# Designing a minibinder against a DUF2255 family protein

A tryptophan sits on one of the strands of this binding site, with leucine and valine side chains nearby and charged residues around them. It belongs to a DUF2255 family protein from Microbispora, the target of an 81-residue minibinder. Every structure and every change in binding described here comes from computation, with nothing measured in the lab.

Target sequence: MKGPQVARRPSPATVAAERLRAALEGRGVAADVHAGDGVALVSVWVDVVVWCEFGPDGWRYRWWTGRISPGTGRYVYTGCRADAVETAARRVADRYAEARRTHPLSPVVAERLASLPSPHSTASREH

Starting binder: EEEEEEEPESEEERRKRIMLRILLSGPPEKGRVLNPAFLMALINFVRNGDVDIEKAKQRLRELLGSDSPEAQQYIKILENQ

Structure prediction before any mutation:
């Protein structure tokens, strides 16, 4: 009997996003997953957000490279298929390291984040 | 194997629309609510007039808790824009 189990399964976008989050965590990069409108987002850092979406070759990861095309002023994106999770994680981790060096948080945001208790350090043990 | 490519304006607008929906309507994430990408995006959308400031405040309260000191700090940041 398989009937009503479908409503509890995450979408393929969410599955891809959770796999990438896990691979990023394995590389020491924290990220969050958010789903909606048939896609899922893996948010990593300021301007580092990975879109898990359906493309011509199936589900894929897409993210902004940090560059703008000089001729058109459009954002330049890159990506890979969602079945290449470890490749995506490596490339996204590289993008994150680059973003950390070139686009630190604003002083106000950085101060607020530094002053908040982390659920991953001392208070998260009761989970 | 996917090459870099620029995205047209219509795709940039689609991504903005989806981001706004997720920021304002997505489910609360327990245990980790303060992703810098989300916070900065929300602040920028309010500054640009894309999000009503009262809706942004309500969203922060949903994510962090209405009585949360963190929520009040970010609400003050929004009010000072």
């Amino acid at each position: 009997m398989k009937g009503p189990q479908v409503a509890r399964r995450p979408s393929p976008a969410t599955v891809a996003a959770e796999r990438l989050r896990a691979a990023l965590e394995g590389r020491g990069v924290a990220a969050d997953v958010h789903a909606g409108d048939g896609v899922a987002l893996v948010s990593v850092w300021v301007d580092v957000v990975v879109w898990c979406e359906f493309g011509p070759d199936g589900w894929r990861y897409r993210w902004w490279t940090g560059r703008i095309s000089p001729g058109t002023g459009r954002y330049v994106y890159t990506g890979c298929r969602a079945d290449a999770v470890e490749t995506a994680a490596r490339r996204v981790a590289d993008r994150y390291a680059e973003a950390r060096r070139t686009h630190p948080l604003s002083p106000v945001v950085a101060e607020r984040l530094a002053s908040l208790p982390s659920p991953h350090s001392t208070a998260s043990r009761e989970h | 194997e996917e090459e870099e490519e620029e995205e047209p304006e219509s795709e940039e607008e689609r991504r903005k629309r989806i981001m706004l929906r997720i920021l304002l309507s997505g489910p609360p994430e327990k245990g980790r609510v303060l992703n810098p990408a989300f916070l900065m995006a929300l602040i920028n959308f309010v500054r640009n007039g894309d999000v009503d400031i009262e809706k942004a405040k309500q969203r922060l309260r949903e994510l962090l808790g209405s009585d949360s000191p963190e929520a009040q700090q970010y609400i003050k940041i929004l009010e000072n824009q």

1. Q: What does E4S+E6R do to the binder's strand, where Glu4 lies against target Thr65 and pairs with Arg67, and Glu6 hydrogen-bonds to target Ser69 and Thr72 beside Arg74? A: Computed binding goes down sharply, and the binder can no longer be placed reliably. Removing two negative charges and adding a positive one probably suits this arginine-rich patch poorly, though the two effects cannot be separated. The starting design stays.

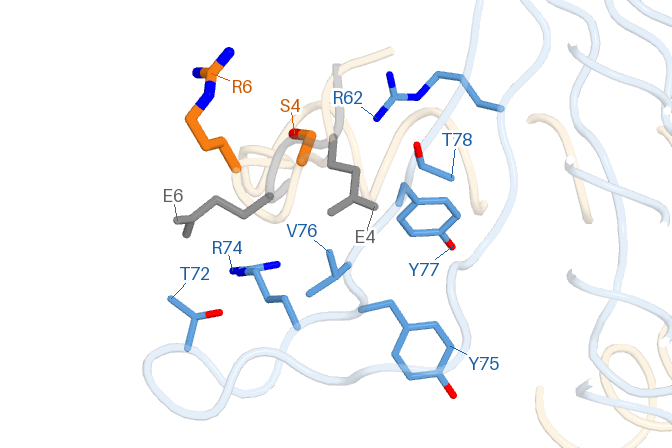
E4S+E6R near target Arg62, Thr72, Arg74 and Tyr77, with old side chains in gray, new ones in orange and target residues in blue. Each close-up shows one of several predicted models, with close polar atoms joined by dashes; the text follows the consensus of the predictions, so the two can differ.

2. Q: How does E5V+R21K+A41I+A56G fare? Binder Glu5 forms a salt bridge with target Arg62 and a backbone hydrogen bond with Tyr77, binder Arg21 pairs with target Asp37, and neither alanine has a lasting contact. A: It outperforms the start in silico and becomes the best design so far. Val5 keeps only the backbone bond, Lys21 keeps the salt bridge, Ile41 grazes target Val46 and Val49, and Gly56 stays off the interface. Valine's preference for strands or the added hydrophobic bulk may help, but no single substitution can take the credit.

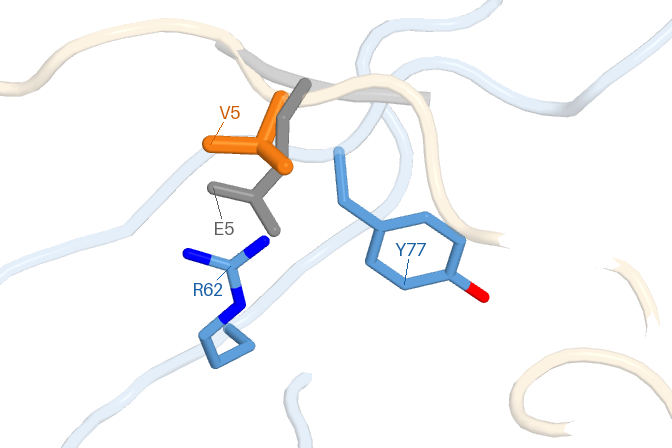
E5V beside target Arg62 and Tyr77.

3. Q: What follows from R32N, in a binder loop where Arg32 forms a salt bridge with target Asp32? A: Predicted binding is about the same, and Arg32 is retained. Asn32 finds no consistent partner, which suggests that this salt bridge contributes little. Charge pairs near water often gain barely more than they pay in lost hydration.

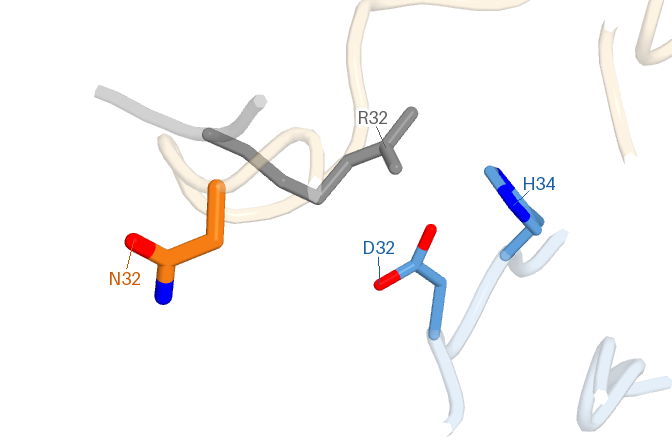
R32N with target Asp32 and His34.

4. Q: Binder Phe38, in the second helix, rests against target His34 and Ser43. What does F38W do? A: The substitution is predicted to stabilize the complex and is carried forward. Trp38 keeps both neighbors and also reaches target Leu41. The larger ring probably covers more of the hydrophobic face of the target's strands.

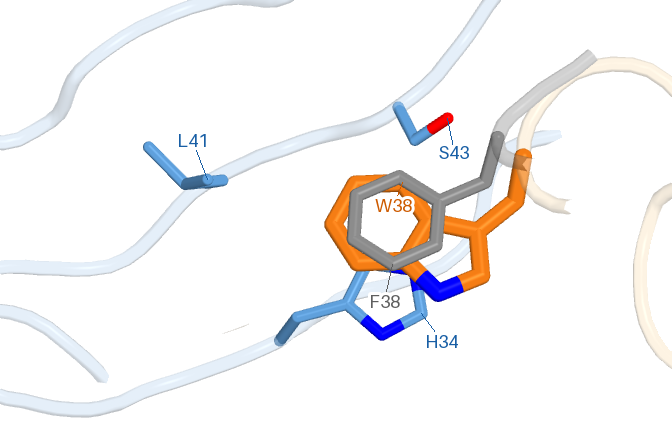
F38W with target His34, Leu41 and Ser43.

5. Q: What about E2D+E6D+R15F+E29H? Binder Glu2 skims the target around Thr78, Glu6 hydrogen-bonds to target Ser69 and Thr72, and Glu29 has no regular contact. Binder Arg15 lies against target Trp51 and Tyr77 and pairs with Glu53, close to Arg62. A: This variant scores far below the best design so far and is dropped. No dependable bound arrangement emerges, so new contacts cannot be read. Phenylalanine's inability to pair with Glu53 is one plausible cause among several.

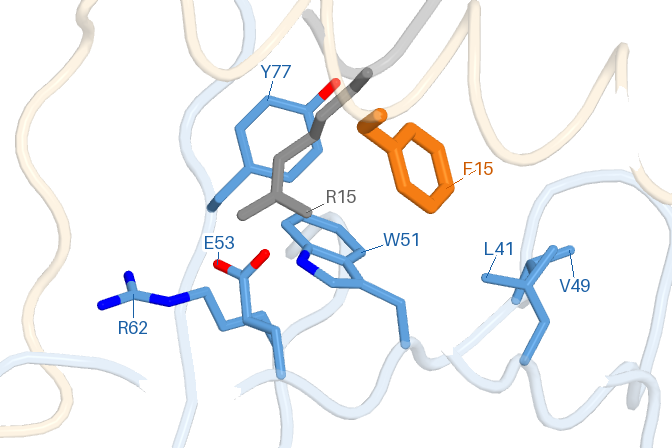
R15F among target Trp51, Glu53, Arg62 and Tyr77.

6. Q: What comes of E6D+P8L+E9W+M19Q? Binder Glu6 bonds to target Ser69 and Thr72, Pro8 brushes target Arg74, Glu9 pairs with that arginine, and Met19 nestles against target Leu41, Val49 and Trp51. A: The result is a much poorer predicted binder and is not kept. Asp6 preserves the hydrogen bonds and Leu8 the light contact, while Trp9 meets Arg74 without a salt bridge. Gln19 touches only Trp51. A polar amide on that hydrophobic patch is a likely cost, though it is not tested alone.

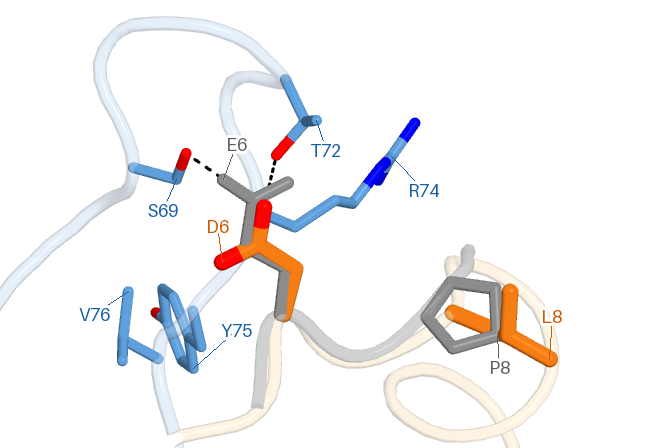
E6D+P8L near target Ser69, Thr72 and Arg74.

7. Q: Binder Asn35, in the loop before the second helix, hydrogen-bonds through its backbone to target Asp32. How does N35V compare? A: It underperforms in silico, so Asn35 stays. Val35 keeps the bond and presses against target Ala30, Ala31 and Asp32, while binder Ala37 loses touch with target Val46. The branched side chain may nudge the start of the helix out of place, outweighing the extra local contact.

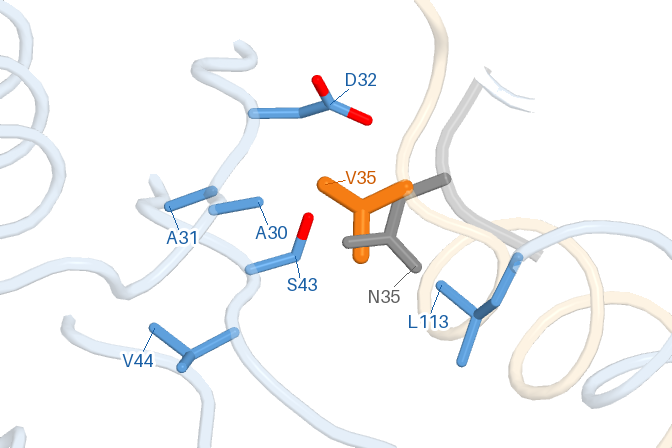
N35V with target Ala30, Ala31, Asp32 and Ser43.

8. Q: What is the effect of L34I, where the binder's loop residue Leu34 only brushes target Asp32? A: Computed binding holds level, and leucine is retained. Ile34 makes the same glancing contact, so the target probably has little opportunity to distinguish the two shapes.

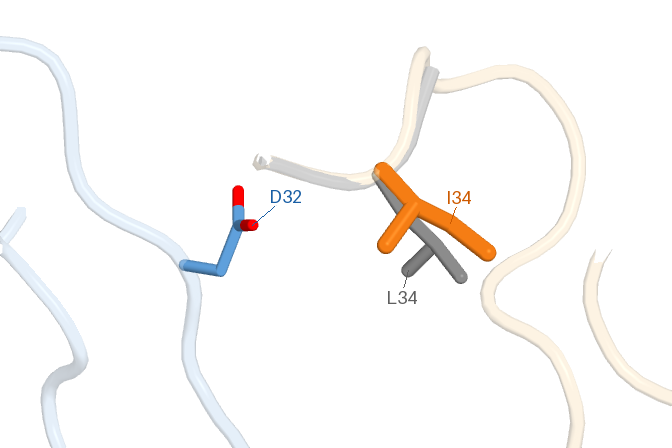
L34I beside target Asp32.

9. Q: Binder Glu12, in the first helix, leans on target Tyr75 and hydrogen-bonds to its backbone. What does E12Y bring? A: It scores about level with the best design so far and is not adopted. Tyr12 still lies against Tyr75 but lacks the hydrogen bond, and binder Met40 parts from target Val109. Aromatic contact may make up for these losses.

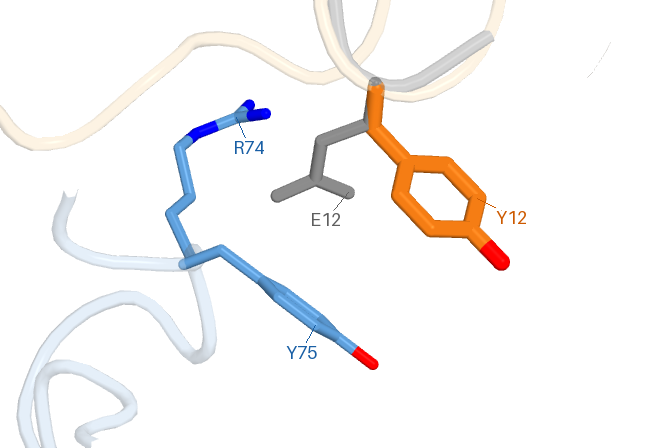
E12Y with target Arg74 and Tyr75.

10. Q: How does E9D fare, shortening a binder side chain that lies along target Arg74 and pairs with its charge? A: The predicted complex is about as stable as before, and Glu9 stays. Asp9 gives up the close packing but keeps the salt bridge, suggesting that either length of acid will serve.

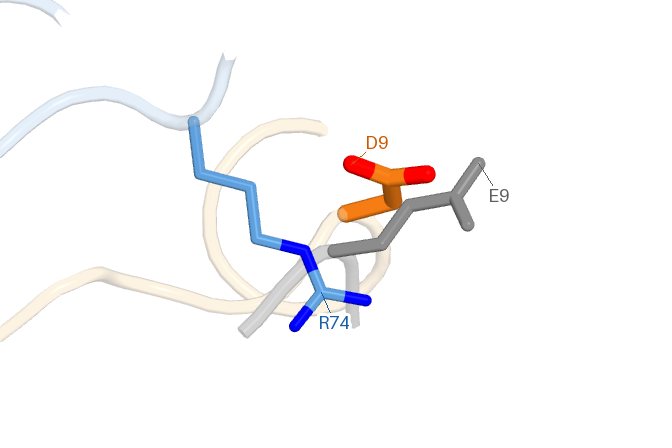
E9D beside target Arg74.

11. Q: What happens with P8S+G26S, in two binder loops where Pro8 grazes target Arg74 and Gly26 has no lasting contact? A: Computed binding goes up, and both serines join the best design so far. Ser8 remains a marginal contact, while Ser26 hydrogen-bonds to target His34. Salt bridges also appear from binder Glu12 to target Arg74 and from binder Glu29 to target Arg21, although Glu29 now nears target Glu18 too. The loops may settle in a way that aligns these charges, but which serine is responsible is unresolved.

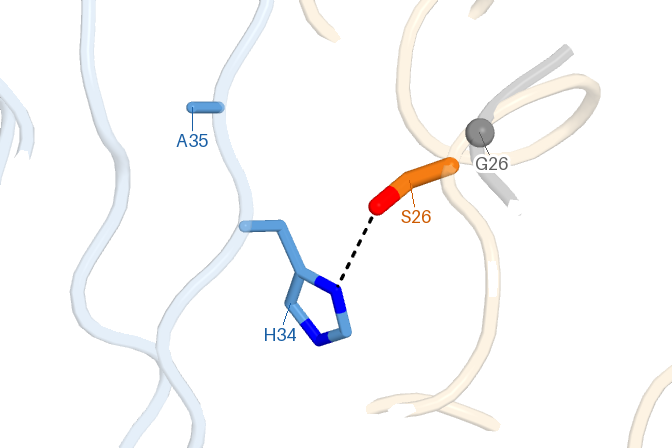
G26S with target His34 and Ala35.

12. Q: With binder Glu29 paired to target Arg21 and close to target Glu18, what does E29I do? A: It is predicted to destabilize the complex, so Glu29 stays. Ile29 only skims target Val33 and His34. Binder Ser26 loses its hydrogen bond, and binder Arg32 loses its current contact with target Arg21 and salt bridge to target Glu25. The glutamate probably helps hold this whole loop against the target.

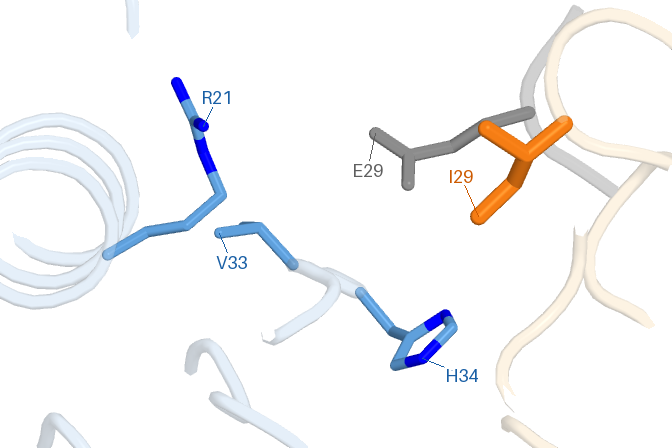
E29I with target Arg21, Val33 and His34.

13. Q: How does L34I behave with the serines in place, now that binder Leu34 lightly touches both Asp32 and His34 of the target? A: Again predicted binding hardly moves, and Leu34 remains. Ile34 brushes only Asp32. Binder Asn35 gains a hydrogen bond to the backbone of target Val44, and binder Ile77 meets target Arg112. Ser26 loses its bond to His34, so that bond seems either modest in value or replaceable.

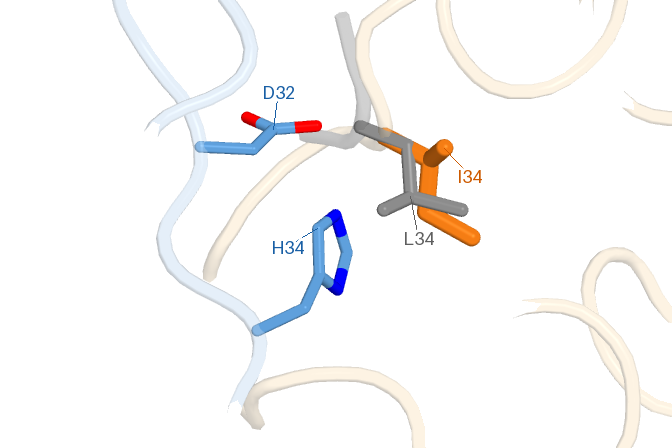
L34I with target Asp32 and His34.

14. Q: Binder Trp38 covers target His34, Leu41 and Ser43, and binder Tyr74 just reaches target Val109. What results from W38E+Y74F? A: The pair underperforms by a wide margin in silico and is discarded. Glu38 hydrogen-bonds to His34 but leaves Leu41 and Ser43, and it brings a negative charge near target Asp32. Binder Asn35 loses its bond to that aspartate, while Phe74 meets target Arg112. Given the gain from F38W, trading the large ring for an acid is the likelier cause, though Y74F may contribute.

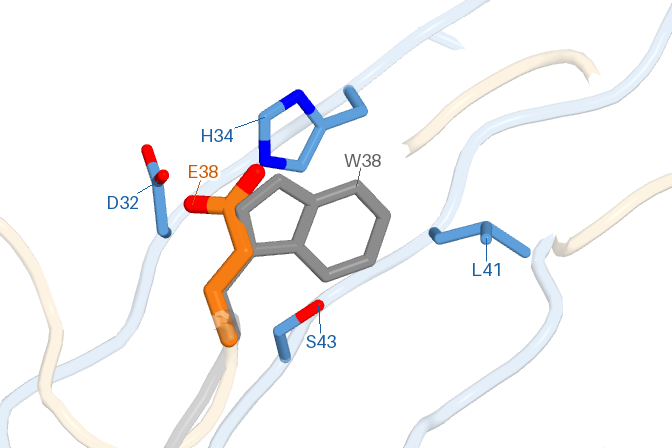
W38E among target Asp32, His34, Leu41 and Ser43.

15. Q: What does E12Y+R15V do to the first helix, where binder Glu12 engages target Arg74 and Tyr75, and binder Arg15 spans target Trp51, Tyr77 and Glu53? A: Computed binding falls steeply, leaving no trustworthy placement of the binder, and neither substitution is kept. E12Y alone is neutral in trial 9, which points toward R15V, since valine has neither arginine's reach nor its charge. However, Glu12 has gained a salt bridge since then, so replacing it may now cost more.

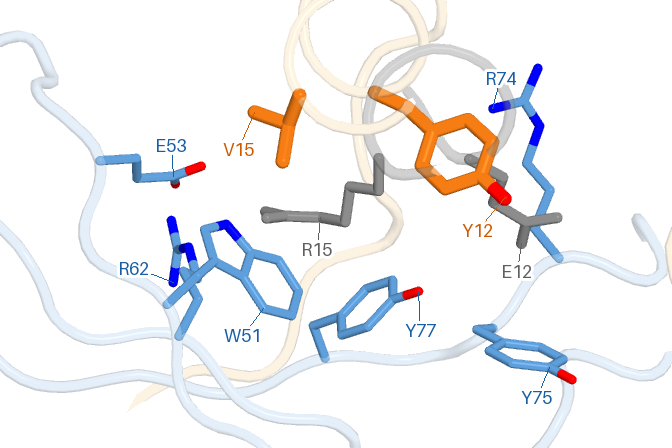
E12Y+R15V with target Trp51, Glu53, Arg74, Tyr75 and Tyr77.

16. Q: How does the charge reversal E3R fare, when binder Glu3 makes faint contact with target Arg62, Tyr77, Thr78 and Gly79? A: It makes little difference to predicted binding and is not carried forward. Arg3 skims the same residues plus target Asp57. This position is probably too loosely engaged for its charge to matter much.

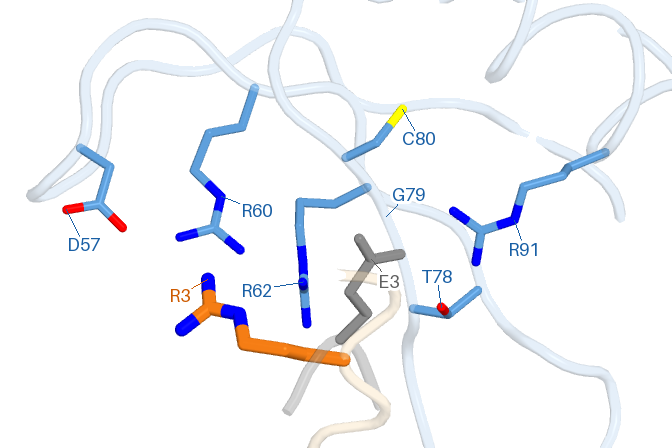
E3R near target Asp57, Arg62, Thr78 and Gly79.

17. Q: What about E3R+R15Y+R32K+A37I? Binder Glu3 lies loosely near target Tyr77, and Arg15 contacts target Trp51, Tyr77 and Glu53. Binder Arg32 rests by target Arg21 while pairing with Glu25, and Ala37 sits against target Trp45. A: The combination scores far below the best design so far and is set aside. Tyr15 keeps both aromatic neighbors but replaces the Glu53 salt bridge with a hydrogen bond. Lys32 disengages, Arg3 stays peripheral, and Ile37 adds contact with target Leu105. The lost charge pairs are plausible causes, although neither is isolated here.

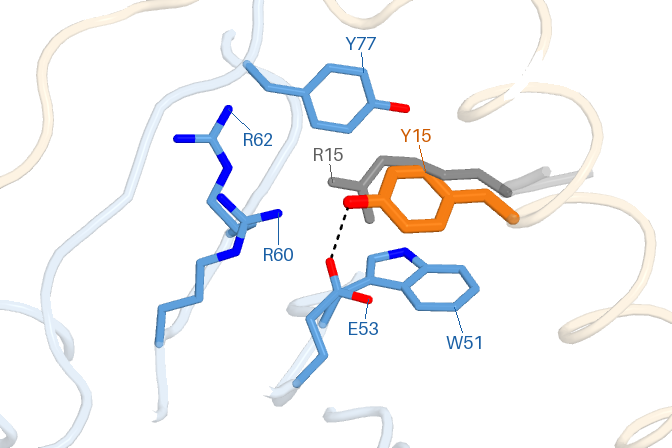
R15Y with target Trp51, Glu53, Arg60, Arg62 and Tyr77.

18. Q: What does R15Y+L34H yield, with binder Arg15 paired to target Glu53 beside Trp51 and Tyr77, and binder Leu34 grazing target Asp32 and His34? A: It is a far poorer predicted binder and is not adopted. Tyr15 touches both rings and hydrogen-bonds to target Glu53 and Arg62, while binder His34 skims target Asp32, Arg112 and Leu116. Binder Glu12 no longer leans on target Tyr75, and Ser26 loses its hydrogen bond. Neutral hydrogen bonds probably cannot replace the charge of Arg15. Every variant lacking that arginine fares far worse, though each carries other substitutions too.

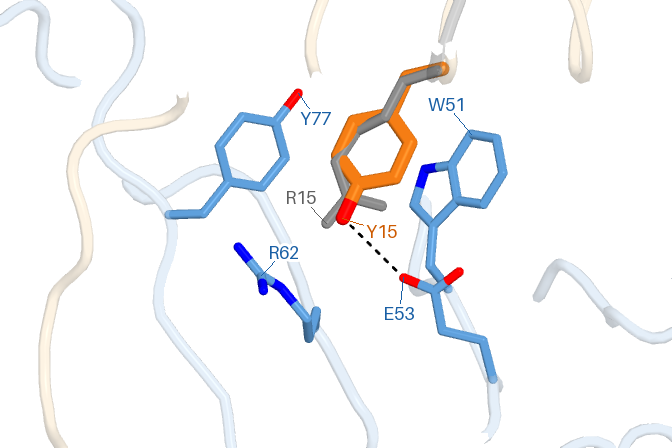
R15Y with target Trp51, Glu53, Arg62 and Tyr77.

The best design overall comes from trial 11 and carries E5V+P8S+R21K+G26S+F38W+A41I+A56G. It scores far above the start in silico, and its interface is predicted with confidence.

Final binder: EEEEVEESESEEERRKRIMLKILLSSPPEKGRVLNPAWLMILINFVRNGDVDIEKGKQRLRELLGSDSPEAQQYIKILENQ

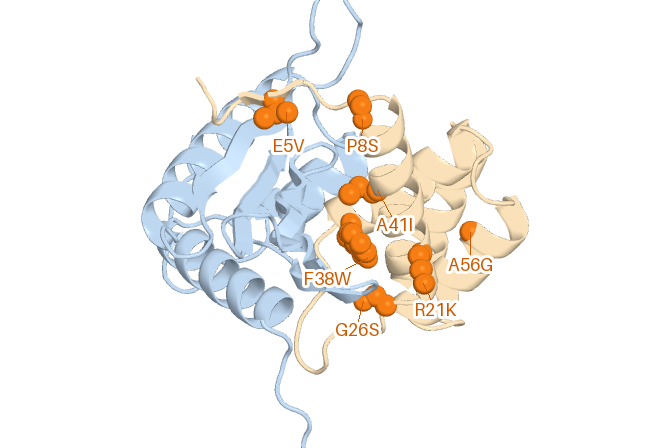
The whole final complex, with the target in pale blue, the binder in pale orange and side chains that differ from the start as orange spheres.

What does this target want from a binder? At the center, the predictions favor hydrophobic cover for the target's strands. Binder Ile18, Met19 and Ile22 together cover target Leu41, Val49 and Trp51. Position 38 prefers tryptophan to phenylalanine, the one gain traced to a single substitution. Position 15 appears to need a long, positive side chain that can lie against target Trp51 and Tyr77 while reaching Glu53.

Around that center, the predictions favor backbone pairing and matched charges. Binder Val5 and Glu7 bond to the backbone of target Tyr77 and Tyr75, and acids at binder positions 4, 6 and 9 face the target loop bearing Arg67 and Arg74. Binder Arg14 and Lys21 meet target Glu53 and Asp37. The binder's long loop does best with an acid at 29 facing target Arg21 and with asparagine at 35, and the serines at 8 and 26 are favored as a pair. Binder positions 3, 9, 12, 32 and 34 tolerate the single substitutions tried, at least in the designs where they are made.

The predictions argue against branched hydrophobic residues at binder positions 29 and 35. Less directly, because the evidence comes from combined substitutions, they also argue against stripping the acids from 4 and 6, replacing Arg15, or putting a polar side chain at 19 or an acid at 38.